# Sequential Substitutions in an Antibody Fv Against an Acylphosphatase

The target is an acylphosphatase from Chitinophagaceae, and the binder is an antibody Fv with a heavy chain (HC) and a light chain (LC), each numbered sequentially from its first residue.

Target sequence: MQKTVAITVRGKVQGVWFRRYTLEKAQQLLLTGTVRNTPDGDVAVVATGTEDQLADFIEWCWMGSPKSKVTSVTVEDKELQKFEGFEVVR

Starting Fv, the first incumbent: VH: EVQLVESGPSLVKPSQTLSLTCSVTGDSITEGPWNWIRKFPGNKLEFMGYINYFGNTNYKPSLKSRISITRDTSKNQYFLQLNSVTAEDTATYYCARLSLSGLGGPSIKDYWGQGTSVTVSS VL: DIQMTQTTSSLSASLGDGITISCRASQDVGKSLNWYQQKPDGTVKLLIYYANLLYSGVPSRFSGSGSGTDYSLTISNLEQEDIATYFCQQSKELPFTFGGGTKLEIK

This is the structural model for those sequences.
């Protein structure tokens, strides 16, 4: 059973290749959705997958990219949304 | 099957550095964040910080000037150093792997050591 | 830092009773709320994560509820092994923070 979540990652998370690592991890976990930088300096993800896939992904978000320093990860349940793949967006 | 064991001195004098070791078996220290948490008299728990899979650290801000968390991946151990201790640092110290996923599934890992009691006293 | 408050420091109850332990956060922590049990011997175990999900191996008589800033742990059909101190913990942001604990005694 698939579900959709919105994830906000805060900390030193822009300018550290976070979105590239996010794309790679999401593809490994067979997630669909999007990742973008926000004007406030955060990274925002909308992801669709199984609960197990999303759980693994959220734990990864706390680790982040090698040069990141994650201080907060918030998760919000969303109505199911379908995406064709996983994309980095602006 | 994962076990975490704290070791180190039970008594430290004020102004000295508290040094503790966490020995981990059943999982690799390179696979996620490993935490130090302490419990004060009166049952207050305090997250102190963690070292992540890349070797990067995140500390509680109020401790940042005194704390260092490091690791030795060849021994599968990680360490706490807390400088300039006072009686207020008297606590039981735990090493731990905390669940961060927020959702279900086999990736949920939450492991705690038994704790080691440390008294800071003259 | 997000402050976590458990206003009840101790409870007494009889075997077979149900009890509820409350936890309040100083700001919205959403589903990033966990419950821990610490037995008298010092052993710490996760009971509930994501506010209401049962950790593996935890009996179904434990349940969690709540959202936003107000959360509860309910233990039904109390057993002797439930003698422990119970802590809530937020995992929304660093530093992670814990409630002051609620000690459960069986009379």
């Amino acid at each position: 059973m698939q579900k959709t979540v919105a994830i906000t990652v805060r900390g030193k998370v822009q300018g550290v290749w976070f979105r590239r690592y996010t794309l790679e991890k999401a593809q490994q976990l067979l997630l669909t959705g999007t990742v973008r930088n926000t004007p406030d300096g955060d990274v925002a993800v909308v992801a669709t997958g199984t609960e197990d896939q999303l759980a693994d992904f959220i734990e990864w978000c706390w680790m982040g990219s090698p040069k990141s320093k994650v201080t907060s990860v918030t998760v919000e349940d969303k109505e199911l949304q379908k995406f064709e793949g996983f994309e980095v967006v602006r | 099957e994962v076990q975490l064991v704290e070791s180190g001195p039970s008594l430290v004098k004020p102004s000295q550095t508290l040094s503790l070791t966490c020995s981990v078996t059943g999982d690799s220290i390179t696979e996620g964040p490993w935490n130090w948490i302490r419990k004060f008299p009166g049952n207050k728990l305090e997250f102190m910080g963690y070292i992540n899979y890349f070797g990067n650290t995140n500390y509680k801000p109020s401790l940042k000037s005194r704390i260092s968390i490091t690791r030795d991946t060849s021994k599968n151990q990680y360490f706490l150093q807390l400088n300039s201790v006072t009686a207020e640092d008297t606590a039981t110290y735990y090493c731990a792997r905390l669940s961060l996923s927020g959702l279900g599934g086999p990736s949920i890992k939450d492991y705690w050591g038994q704790g080691t009691s440390v008294t800071v006293s003259s | 830092d997000i402050q976590m408050t458990q206003t009840t420091s101790s409870l007494s109850a009889s075997l077979g009773d149900g009890i509820t332990i409350s936890c309040r956060a100083s700001q919205d922590v959403g589903k990033s709320l966990n419950w821990y049990q610490q037995k008298p011997d010092g052993t710490v175990k996760l009971l509930i994560y994501y506010a209401n999900l049962l950790y593996s191996g935890v009996p179904s008589r434990f349940s969690g509820s709540g959202s936003g800033t107000d959360y509860s742990l309910t233990i039904s059909n109390l057993e002797q092994e439930d003698i422990a101190t119970y802590f809530c913990q937020q995992s929304k942001e660093l530093p992670f923070t814990f409630g002051g604990g609620t000690k459960l005694e069986i009379k």

Every structure and every change in binding described here is the computed output of a structure prediction model; nothing was measured in the laboratory.

## 1. HC asparagine 56, HC serine 101 and LC serine 91

The first candidate carries three substitutions: HC asparagine 56 to isoleucine, HC serine 101 to glycine, and LC serine 91 to arginine. It is predicted to bind much worse, and the starting design remains the incumbent. In the incumbent, the side chain of HC Asn56 hydrogen-bonds to the backbone of target Pro66, and HC Ser101 rests against target Ala55. Ile56 keeps only a faint contact with Pro66, and Gly101 loses Ala55. LC Arg91 gains little, grazing target Trp62 much as the serine did. A likely contributor is that isoleucine's nonpolar side chain cannot replace asparagine's hydrogen bond.

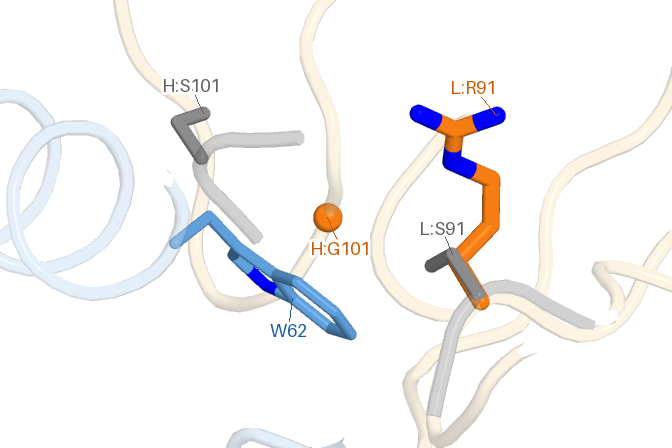
HC serine 101 to glycine and LC serine 91 to arginine, with the old binder laid onto the new pose: old side chains in gray, new ones in orange, and target Trp62 in blue. The close-ups each come from a single predicted structure, whose polar contacts are dashed; only those that persist from model to model count as bonds in the text.

## 2. HC asparagine 56, HC serine 107 and LC lysine 92

Here HC asparagine 56 changes to glycine, HC serine 107 to glycine, and LC lysine 92 to arginine. The candidate comes out behind in the prediction, so the incumbent stands. HC Gly56 has no lasting contact with the target. HC Ser107 hydrogen-bonds to target Asp56 in the incumbent, whereas Gly107 only grazes target Asp52. LC Arg92 keeps its backbone hydrogen bond to target Ser72 and its contact with Thr74, but the backbone pairing with Val73 is gone. The result probably reflects, at least in part, the loss of two polar side chains, since glycine has none to offer.

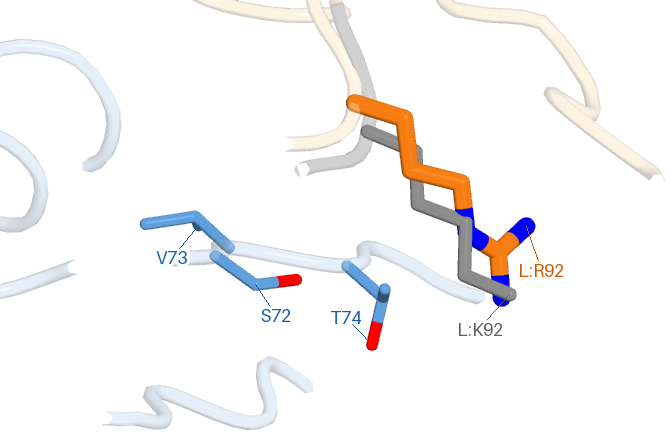
LC lysine 92 to arginine, shown with target Ser72, Val73 and Thr74.

## 3. HC serine 107, HC isoleucine 108 and LC tyrosine 50

The next candidate combines HC serine 107 to alanine, HC isoleucine 108 to valine, and LC tyrosine 50 to leucine. The calculation disfavors it, and the incumbent is unchanged. HC Ala107 loses the serine's contact with target Asp56, while residue 108 stays clear of the target with either side chain. LC Tyr50 hydrogen-bonds to target Asp77 in the incumbent; Leu50 turns to target Ile58 instead. Both chains therefore give up a polar link to an aspartate, which alanine and leucine side chains cannot restore. That is a plausible reason for the decline, though the trial does not separate the two.

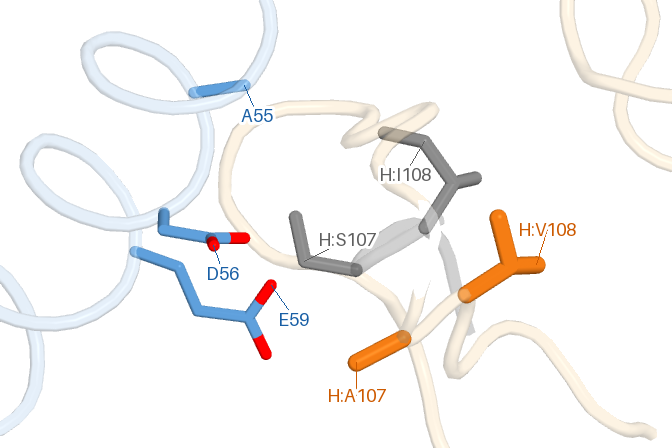
HC serine 107 to alanine and HC isoleucine 108 to valine, shown with target Ala55, Asp56 and Glu59.

## 4. HC leucine 103 and LC residues 91, 92 and 96

Four substitutions arrive together: HC leucine 103 to isoleucine, LC serine 91 to glutamate, LC lysine 92 to tyrosine, and LC phenylalanine 96 to tryptophan. The set is computed to be unfavorable and is not carried forward. HC Ile103 still reaches target Leu54, Ala55 and Ile58, as leucine does, and LC Trp96 still lies against target Trp62. LC Tyr92 keeps the backbone hydrogen bond to Ser72 but not the pairing with Val73, and LC Tyr50 loses its bond to Asp77. The contacts do not show which substitution is responsible.

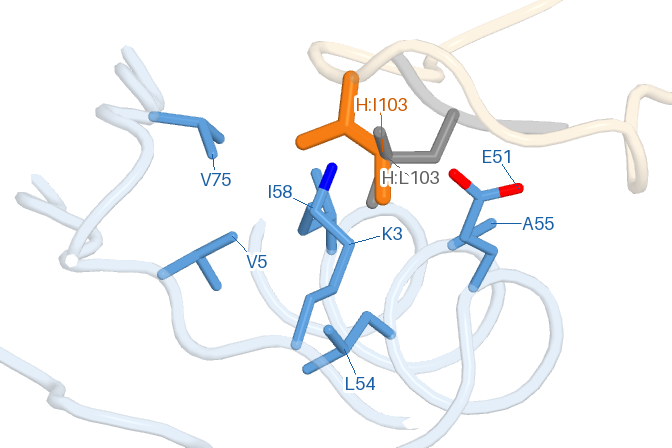
HC leucine 103 to isoleucine, shown with target Lys3, Val5, Glu51, Leu54, Ala55, Ile58 and Val75.

## 5. HC serine 101, HC leucine 103, LC lysine 92 and LC phenylalanine 96

This candidate takes HC serine 101 to lysine, HC leucine 103 to threonine, LC lysine 92 to tyrosine, and LC phenylalanine 96 to valine. It ranks far worse, and the incumbent is retained. The model does not settle on a dependable placement for the complex, so the new contacts cannot be read. In the incumbent, HC Leu103 sits among target Leu54, Ala55 and Ile58, a nonpolar patch. Threonine is more polar than leucine, which may suit that patch less well, but the other three substitutions could matter as much.

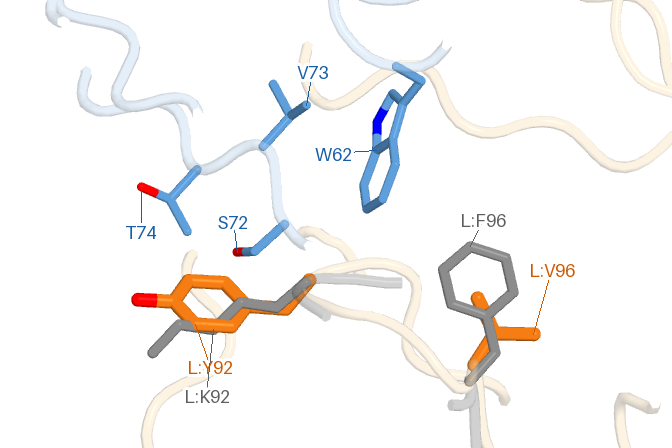
LC lysine 92 to tyrosine and LC phenylalanine 96 to valine, shown with target Trp62, Ser72, Val73 and Thr74.

## 6. HC serine 101 and LC lysine 92

The pair tested is HC serine 101 to proline with LC lysine 92 to tyrosine. It is predicted to bind much worse than the incumbent, which again holds its place. HC Pro101 gives up the serine's contact with target Ala55 and only brushes Trp62. Its neighbor HC Leu100 loses a backbone hydrogen bond to Trp62, and LC Leu94 loses its contact with the same residue. LC Tyr92 keeps Ser72 and Thr74 but not the backbone pairing with Val73. Weakened contact around Trp62 may explain much of the drop, although the two substitutions are not separated.

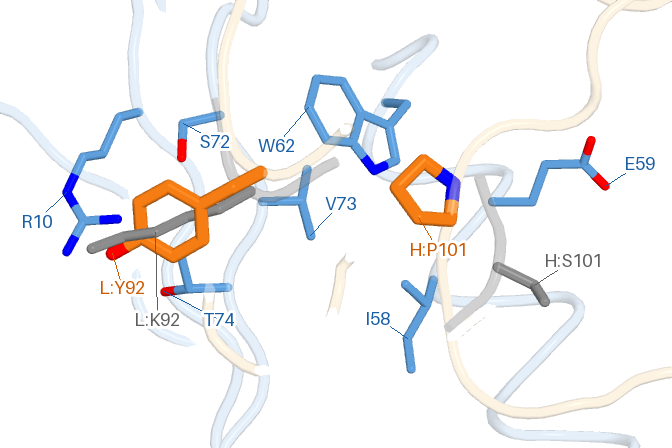
LC lysine 92 to tyrosine and HC serine 101 to proline, shown with target Arg10, Ile58, Glu59, Trp62, Ser72, Val73 and Thr74.

## 7. HC asparagine 52, HC isoleucine 108 and LC glutamate 93

In this candidate, HC asparagine 52 becomes alanine, HC isoleucine 108 becomes serine, and LC glutamate 93 becomes isoleucine. It is predicted to bind better, and all three substitutions pass into the new incumbent. HC Ala52 settles against target Met63, which asparagine hardly met. HC Phe54 gains target Tyr21, and the side chain of HC Asn56 moves its hydrogen bond from the backbone of Pro66 to that of Met63. There are losses too: LC Ile93 has a lighter hold on Ser72 than glutamate had, and LC Tyr50 loses Asp77. A small nonpolar side chain beside Met63 may help, but the gain belongs to the set.

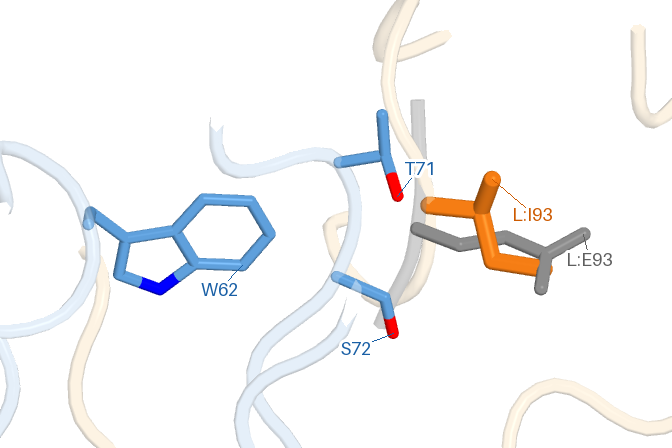
LC glutamate 93 to isoleucine, shown with target Trp62, Thr71 and Ser72.

## 8. HC alanine 52 and HC tyrosine 53

HC alanine 52 returns to asparagine while HC tyrosine 53 changes to serine. The candidate falls far behind in the prediction, and the incumbent keeps alanine and tyrosine. Asn52 still contacts target Met63, but Ser53 has only a slight hold on it, where tyrosine lay firmly against it. Elsewhere, HC Pro33 loses target Glu59, the side chain of HC Tyr50 loses its hydrogen bond to the backbone of Trp62, and HC Phe54 loses Tyr21. Serine's smaller side chain probably covers less of Met63, though the share due to each substitution is unknown.

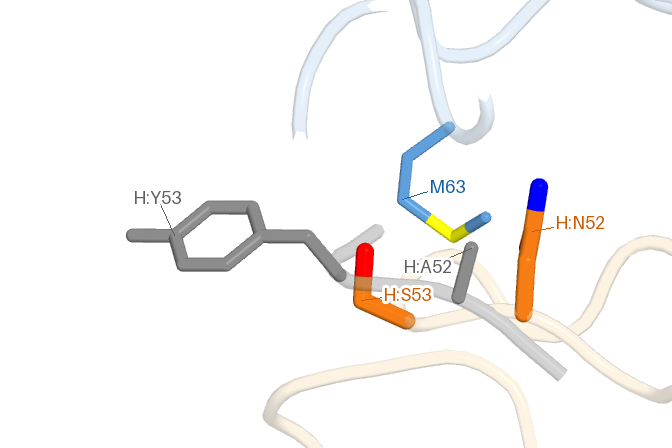
HC alanine 52 to asparagine and HC tyrosine 53 to serine, shown with target Met63.

## 9. HC proline 33 and HC arginine 97

Two substitutions are made: HC proline 33 to valine and HC arginine 97 to histidine. The calculation strongly disfavors them, and neither is kept. In the incumbent, Arg97 forms a salt bridge with target Glu59, and Pro33 touches Glu59 and Met63. His97 retains a hydrogen bond to Glu59 but not the salt bridge, while Val33 trades Glu59 for Trp62. Histidine is often uncharged near neutral pH, so a weaker charge pairing with Glu59 is a reasonable inference; the part played by Val33 remains open.

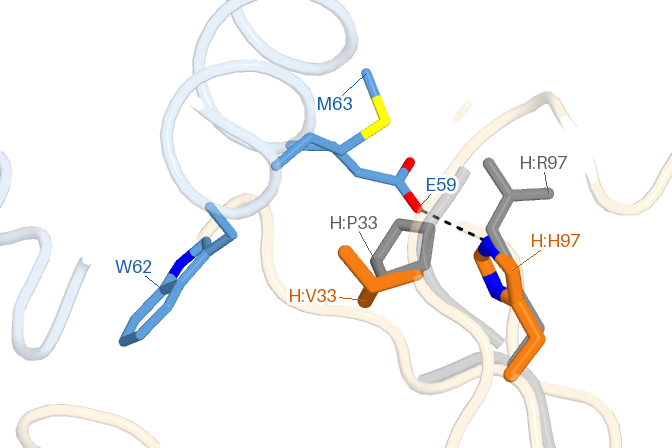
HC proline 33 to valine and HC arginine 97 to histidine, shown with target Glu59, Trp62 and Met63.

## 10. HC alanine 52, HC serine 101 and LC isoleucine 93

The substitutions are HC alanine 52 to valine, HC serine 101 to leucine, and LC isoleucine 93 to methionine. This candidate ranks much worse, leaving the incumbent as it was. The direct contacts do not shrink: Val52 still meets target Met63, Leu101 adds Glu59 to Ala55 and Ile58, and LC Met93 rests more firmly on Ser72. However, the side chain of HC Asn58 loses its hydrogen bond to the backbone of Val70, and that of HC Asn56 shifts from the backbone of Met63 to that of Pro66. Added bulk may disturb these neighboring links, but the contacts do not prove it.

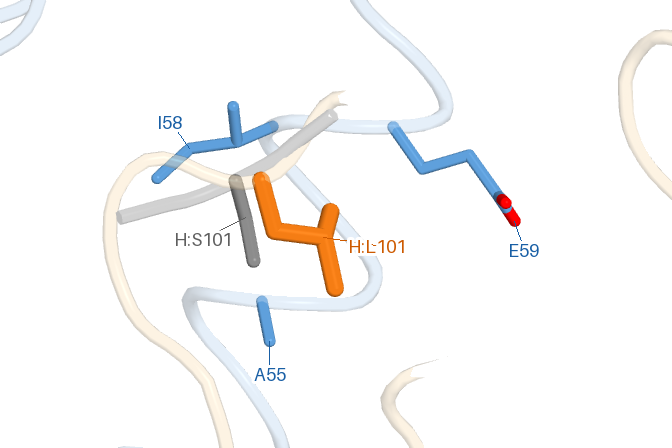
HC serine 101 to leucine, shown with target Ala55, Ile58 and Glu59.

## 11. HC residues 50, 100 and 103, and LC isoleucine 93

This candidate changes HC tyrosine 50 to serine, HC leucine 100 to aspartate, HC leucine 103 to lysine, and LC isoleucine 93 to leucine. It is computed to be highly unfavorable, and the incumbent continues. No trustworthy arrangement emerges, so only the old contacts can be discussed. In the incumbent, the side chain of HC Tyr50 hydrogen-bonds to the backbone of target Trp62, HC Leu100 lies against Trp62, and HC Leu103 contacts target Lys3, Leu54 and Ile58. Lysine at 103 would bring a positive charge toward Lys3 and a nonpolar patch, a likely but unisolated handicap.

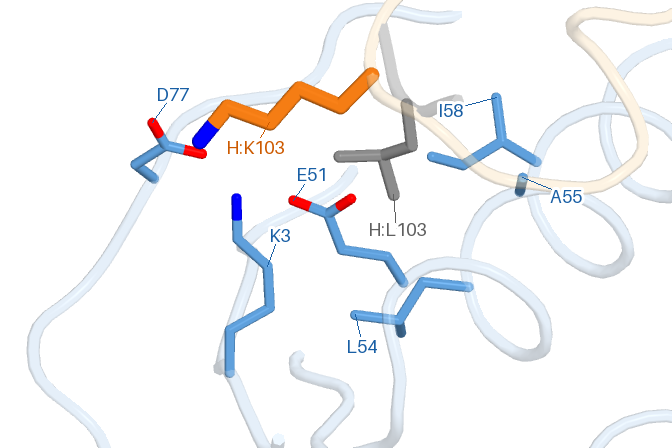
HC leucine 103 to lysine, with the variant laid onto the earlier design's pose, shown with target Lys3, Glu51, Leu54, Ala55, Ile58 and Asp77.

## 12. HC glycines 32 and 105, and LC residues 94 and 96

Four positions change: HC glycine 32 to asparagine, HC glycine 105 to alanine, LC leucine 94 to isoleucine, and LC phenylalanine 96 to leucine. The prediction places the candidate far behind the incumbent, which is not replaced. HC Asn32 touches the target as lightly as glycine did, and HC Ala105 makes only slight new contacts. LC Ile94 preserves the leucine's contacts with target Trp62 and Thr71. The clearest loss is at LC 96, where leucine no longer reaches Trp62. An aromatic side chain may be better matched to that tryptophan, although the whole drop cannot be assigned to this position.

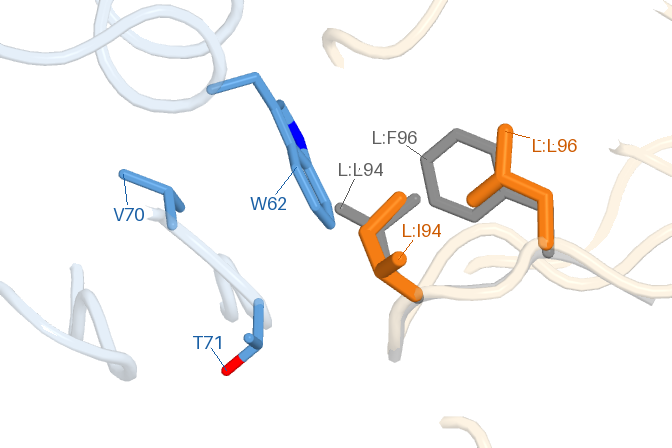
LC leucine 94 to isoleucine and LC phenylalanine 96 to leucine, shown with target Trp62, Val70 and Thr71.

## 13. HC tyrosine 53, HC glycine 102, LC asparagine 52 and LC phenylalanine 96

HC tyrosine 53 changes to glutamate, HC glycine 102 to alanine, LC asparagine 52 to serine, and LC phenylalanine 96 to tryptophan. Together they are favored by the calculation, and all four enter the incumbent. HC Glu53 keeps the contact with target Met63 and adds a hydrogen bond to target Trp60. HC Ala102 reaches target Val75, which glycine did not, and LC Trp96 stays against Trp62. LC residue 52 is away from the target before and after. The additional polar link from Glu53 is a plausible source of benefit, but the four contributions are not separated.

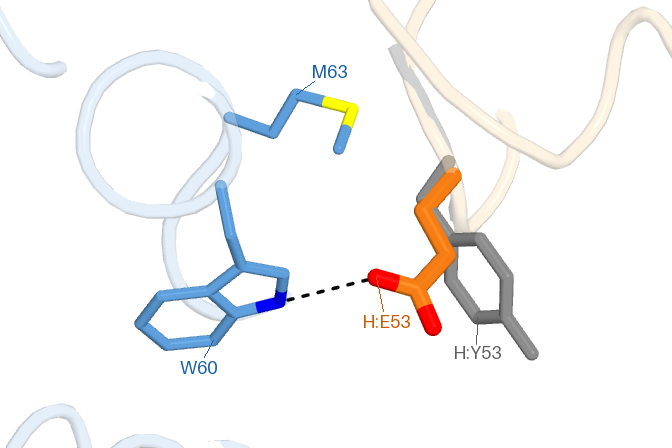
HC tyrosine 53 to glutamate, shown with target Trp60 and Met63.

## 14. HC leucine 103 and HC proline 106

This candidate joins HC leucine 103 to valine with HC proline 106 to aspartate. It comes out ahead in the prediction, and both substitutions are carried forward. Val103 remains on target Glu51 and Leu54, exchanging Ile58 for Ala55. Asp106 replaces the proline's contact with target Asp52 by a hydrogen bond from its own backbone. The backbones of HC Gly104 and Gly105 also gain hydrogen bonds to Glu51, and that of HC Ser107 gains one to Asp52. These added bonds probably account for some of the improvement, though credit cannot be divided between the two substitutions.

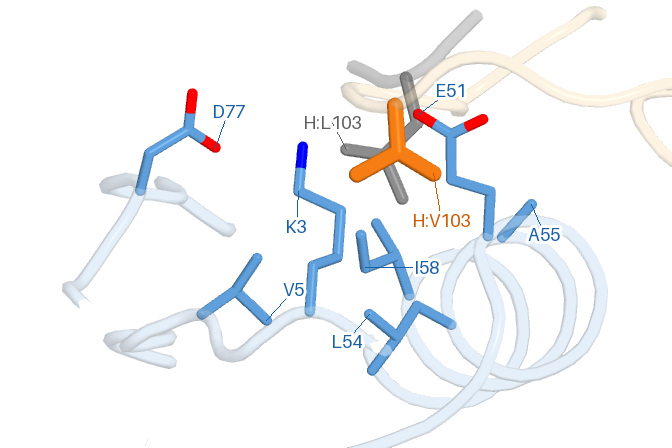
HC leucine 103 to valine, shown with target Lys3, Val5, Glu51, Leu54, Ala55, Ile58 and Asp77.

## 15. HC alanine 52 and LC tyrosine 50

HC alanine 52 to leucine is paired with LC tyrosine 50 to tryptophan. The candidate is predicted to bind worse, so the incumbent retains both original residues. HC Leu52 still contacts target Met63, but HC Glu53 loses both Met63 and its hydrogen bond to Trp60, and HC Tyr50 loses its bond to the backbone of Trp62. LC Trp50 touches target Val75 without the hydrogen bond that tyrosine's side chain makes to its backbone. Leucine's greater size may displace the neighboring HC residues, but the tryptophan could also contribute.

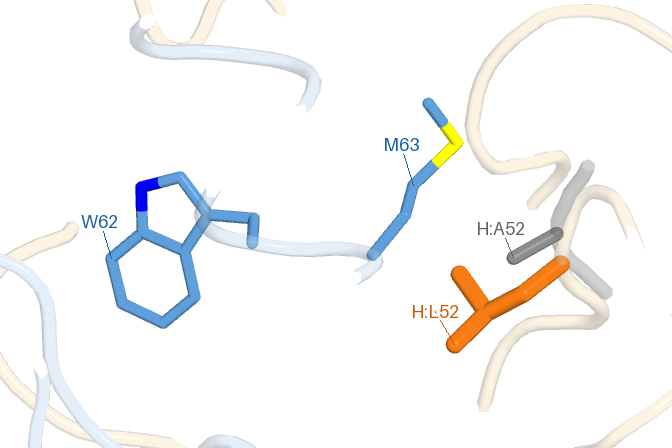
HC alanine 52 to leucine, shown with target Trp62 and Met63.

## 16. HC glutamate 53 and HC glycine 105

The two substitutions are HC glutamate 53 to serine and HC glycine 105 to glutamate. The candidate ranks worse, and the incumbent is kept. Ser53 still meets target Met63 but loses the hydrogen bond to Trp60. Glu105 gives up the backbone hydrogen bond that glycine makes to target Glu51 and is left with a marginal contact. Nearby, HC Val103 loses Leu54, and HC Asp106 loses its backbone bond to Asp52. Placing one negative charge near another, Glu105 beside Glu51, is a likely cost, alongside the loss at position 53.

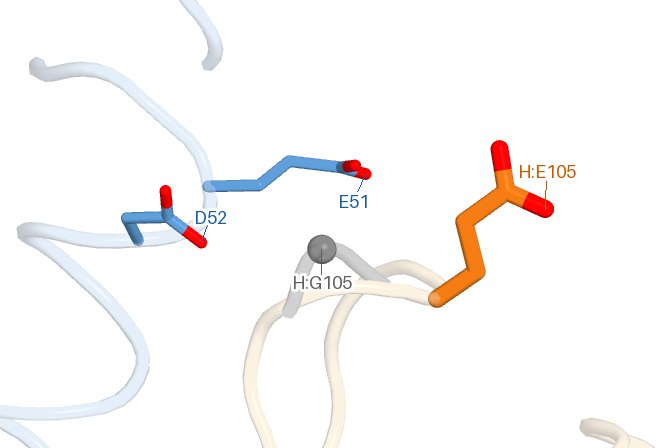
HC glycine 105 to glutamate, shown with target Glu51 and Asp52.

## 17. HC proline 33, HC asparagine 56 and LC tryptophan 96

The candidate changes HC proline 33 to serine, HC asparagine 56 to phenylalanine, and LC tryptophan 96 to isoleucine. It is predicted to bind far worse, and the incumbent is not displaced. The model gives no reliable position for the new side chains. In the incumbent, Pro33 contacts target Glu59 and Met63, the side chain of Asn56 hydrogen-bonds to the backbone of Met63, and LC Trp96 lies against Trp62. Phenylalanine cannot make asparagine's side-chain hydrogen bond, which may be one cause among three.

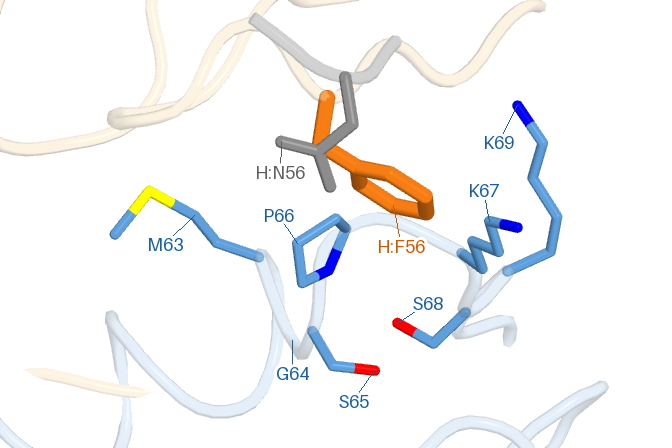
HC asparagine 56 to phenylalanine, with the variant laid onto the earlier design's pose, shown with target Met63, Gly64, Ser65, Pro66, Lys67, Ser68 and Lys69.

## The final design and what the target favors

The incumbent formed by the fourteenth candidate is the overall best, and it is predicted to bind far better than the starting Fv.

Final Fv: VH: EVQLVESGPSLVKPSQTLSLTCSVTGDSITEGPWNWIRKFPGNKLEFMGYIAEFGNTNYKPSLKSRISITRDTSKNQYFLQLNSVTAEDTATYYCARLSLSAVGGDSSKDYWGQGTSVTVSS VL: DIQMTQTTSSLSASLGDGITISCRASQDVGKSLNWYQQKPDGTVKLLIYYASLLYSGVPSRFSGSGSGTDYSLTISNLEQEDIATYFCQQSKILPWTFGGGTKLEIK

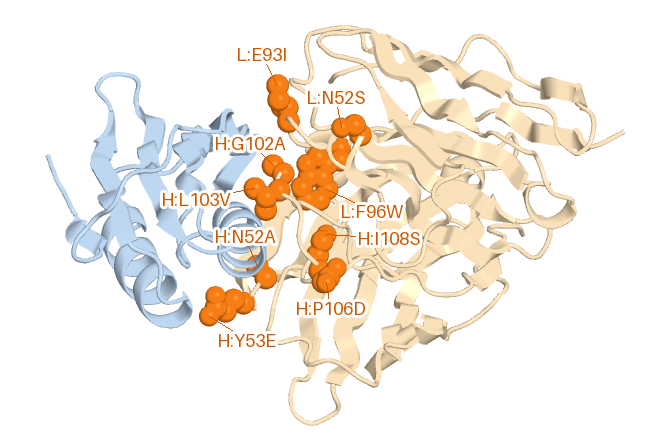
The whole final complex, with the target in pale blue, the binder in pale orange, and the side chains that differ from the start as orange spheres.

The predictions favor a binder that surrounds target Trp62 and Met63 while satisfying the polar groups around them. Because every candidate combines substitutions, these lessons are tendencies rather than isolated effects.

On the heavy chain, position 52 appears to want a small side chain: alanine belongs to an improved set, while candidates with valine or leucine fall behind. Position 53 favors glutamate, which reaches both Trp60 and Met63; serine appears only in losing sets. Asn56 is best kept for its side-chain hydrogen bond, as isoleucine, glycine and phenylalanine all accompany poorer predictions. Pro33 and Arg97, the latter paired with Glu59, also appear worth keeping.

In the third heavy-chain loop, position 103 calls for a nonpolar side chain. Valine succeeds alongside Asp106, whereas threonine and lysine occur in much weaker candidates; isoleucine also sits in a losing set, so shape or context may matter. Ser101 and Ser107 outlast every replacement tried, and Gly105 should stay small and uncharged near Glu51, since even alanine brings no evident benefit.

On the light chain, position 96 favors a large aromatic against Trp62. Tryptophan appears in one losing set and one winning set, while valine, leucine and isoleucine appear only in losing ones. Tyr50 and Lys92 are also best retained on present evidence. The main things to avoid are lost side-chain hydrogen bonds, extra bulk at HC 52, polar or charged residues at HC 103, and a negative charge at HC 105.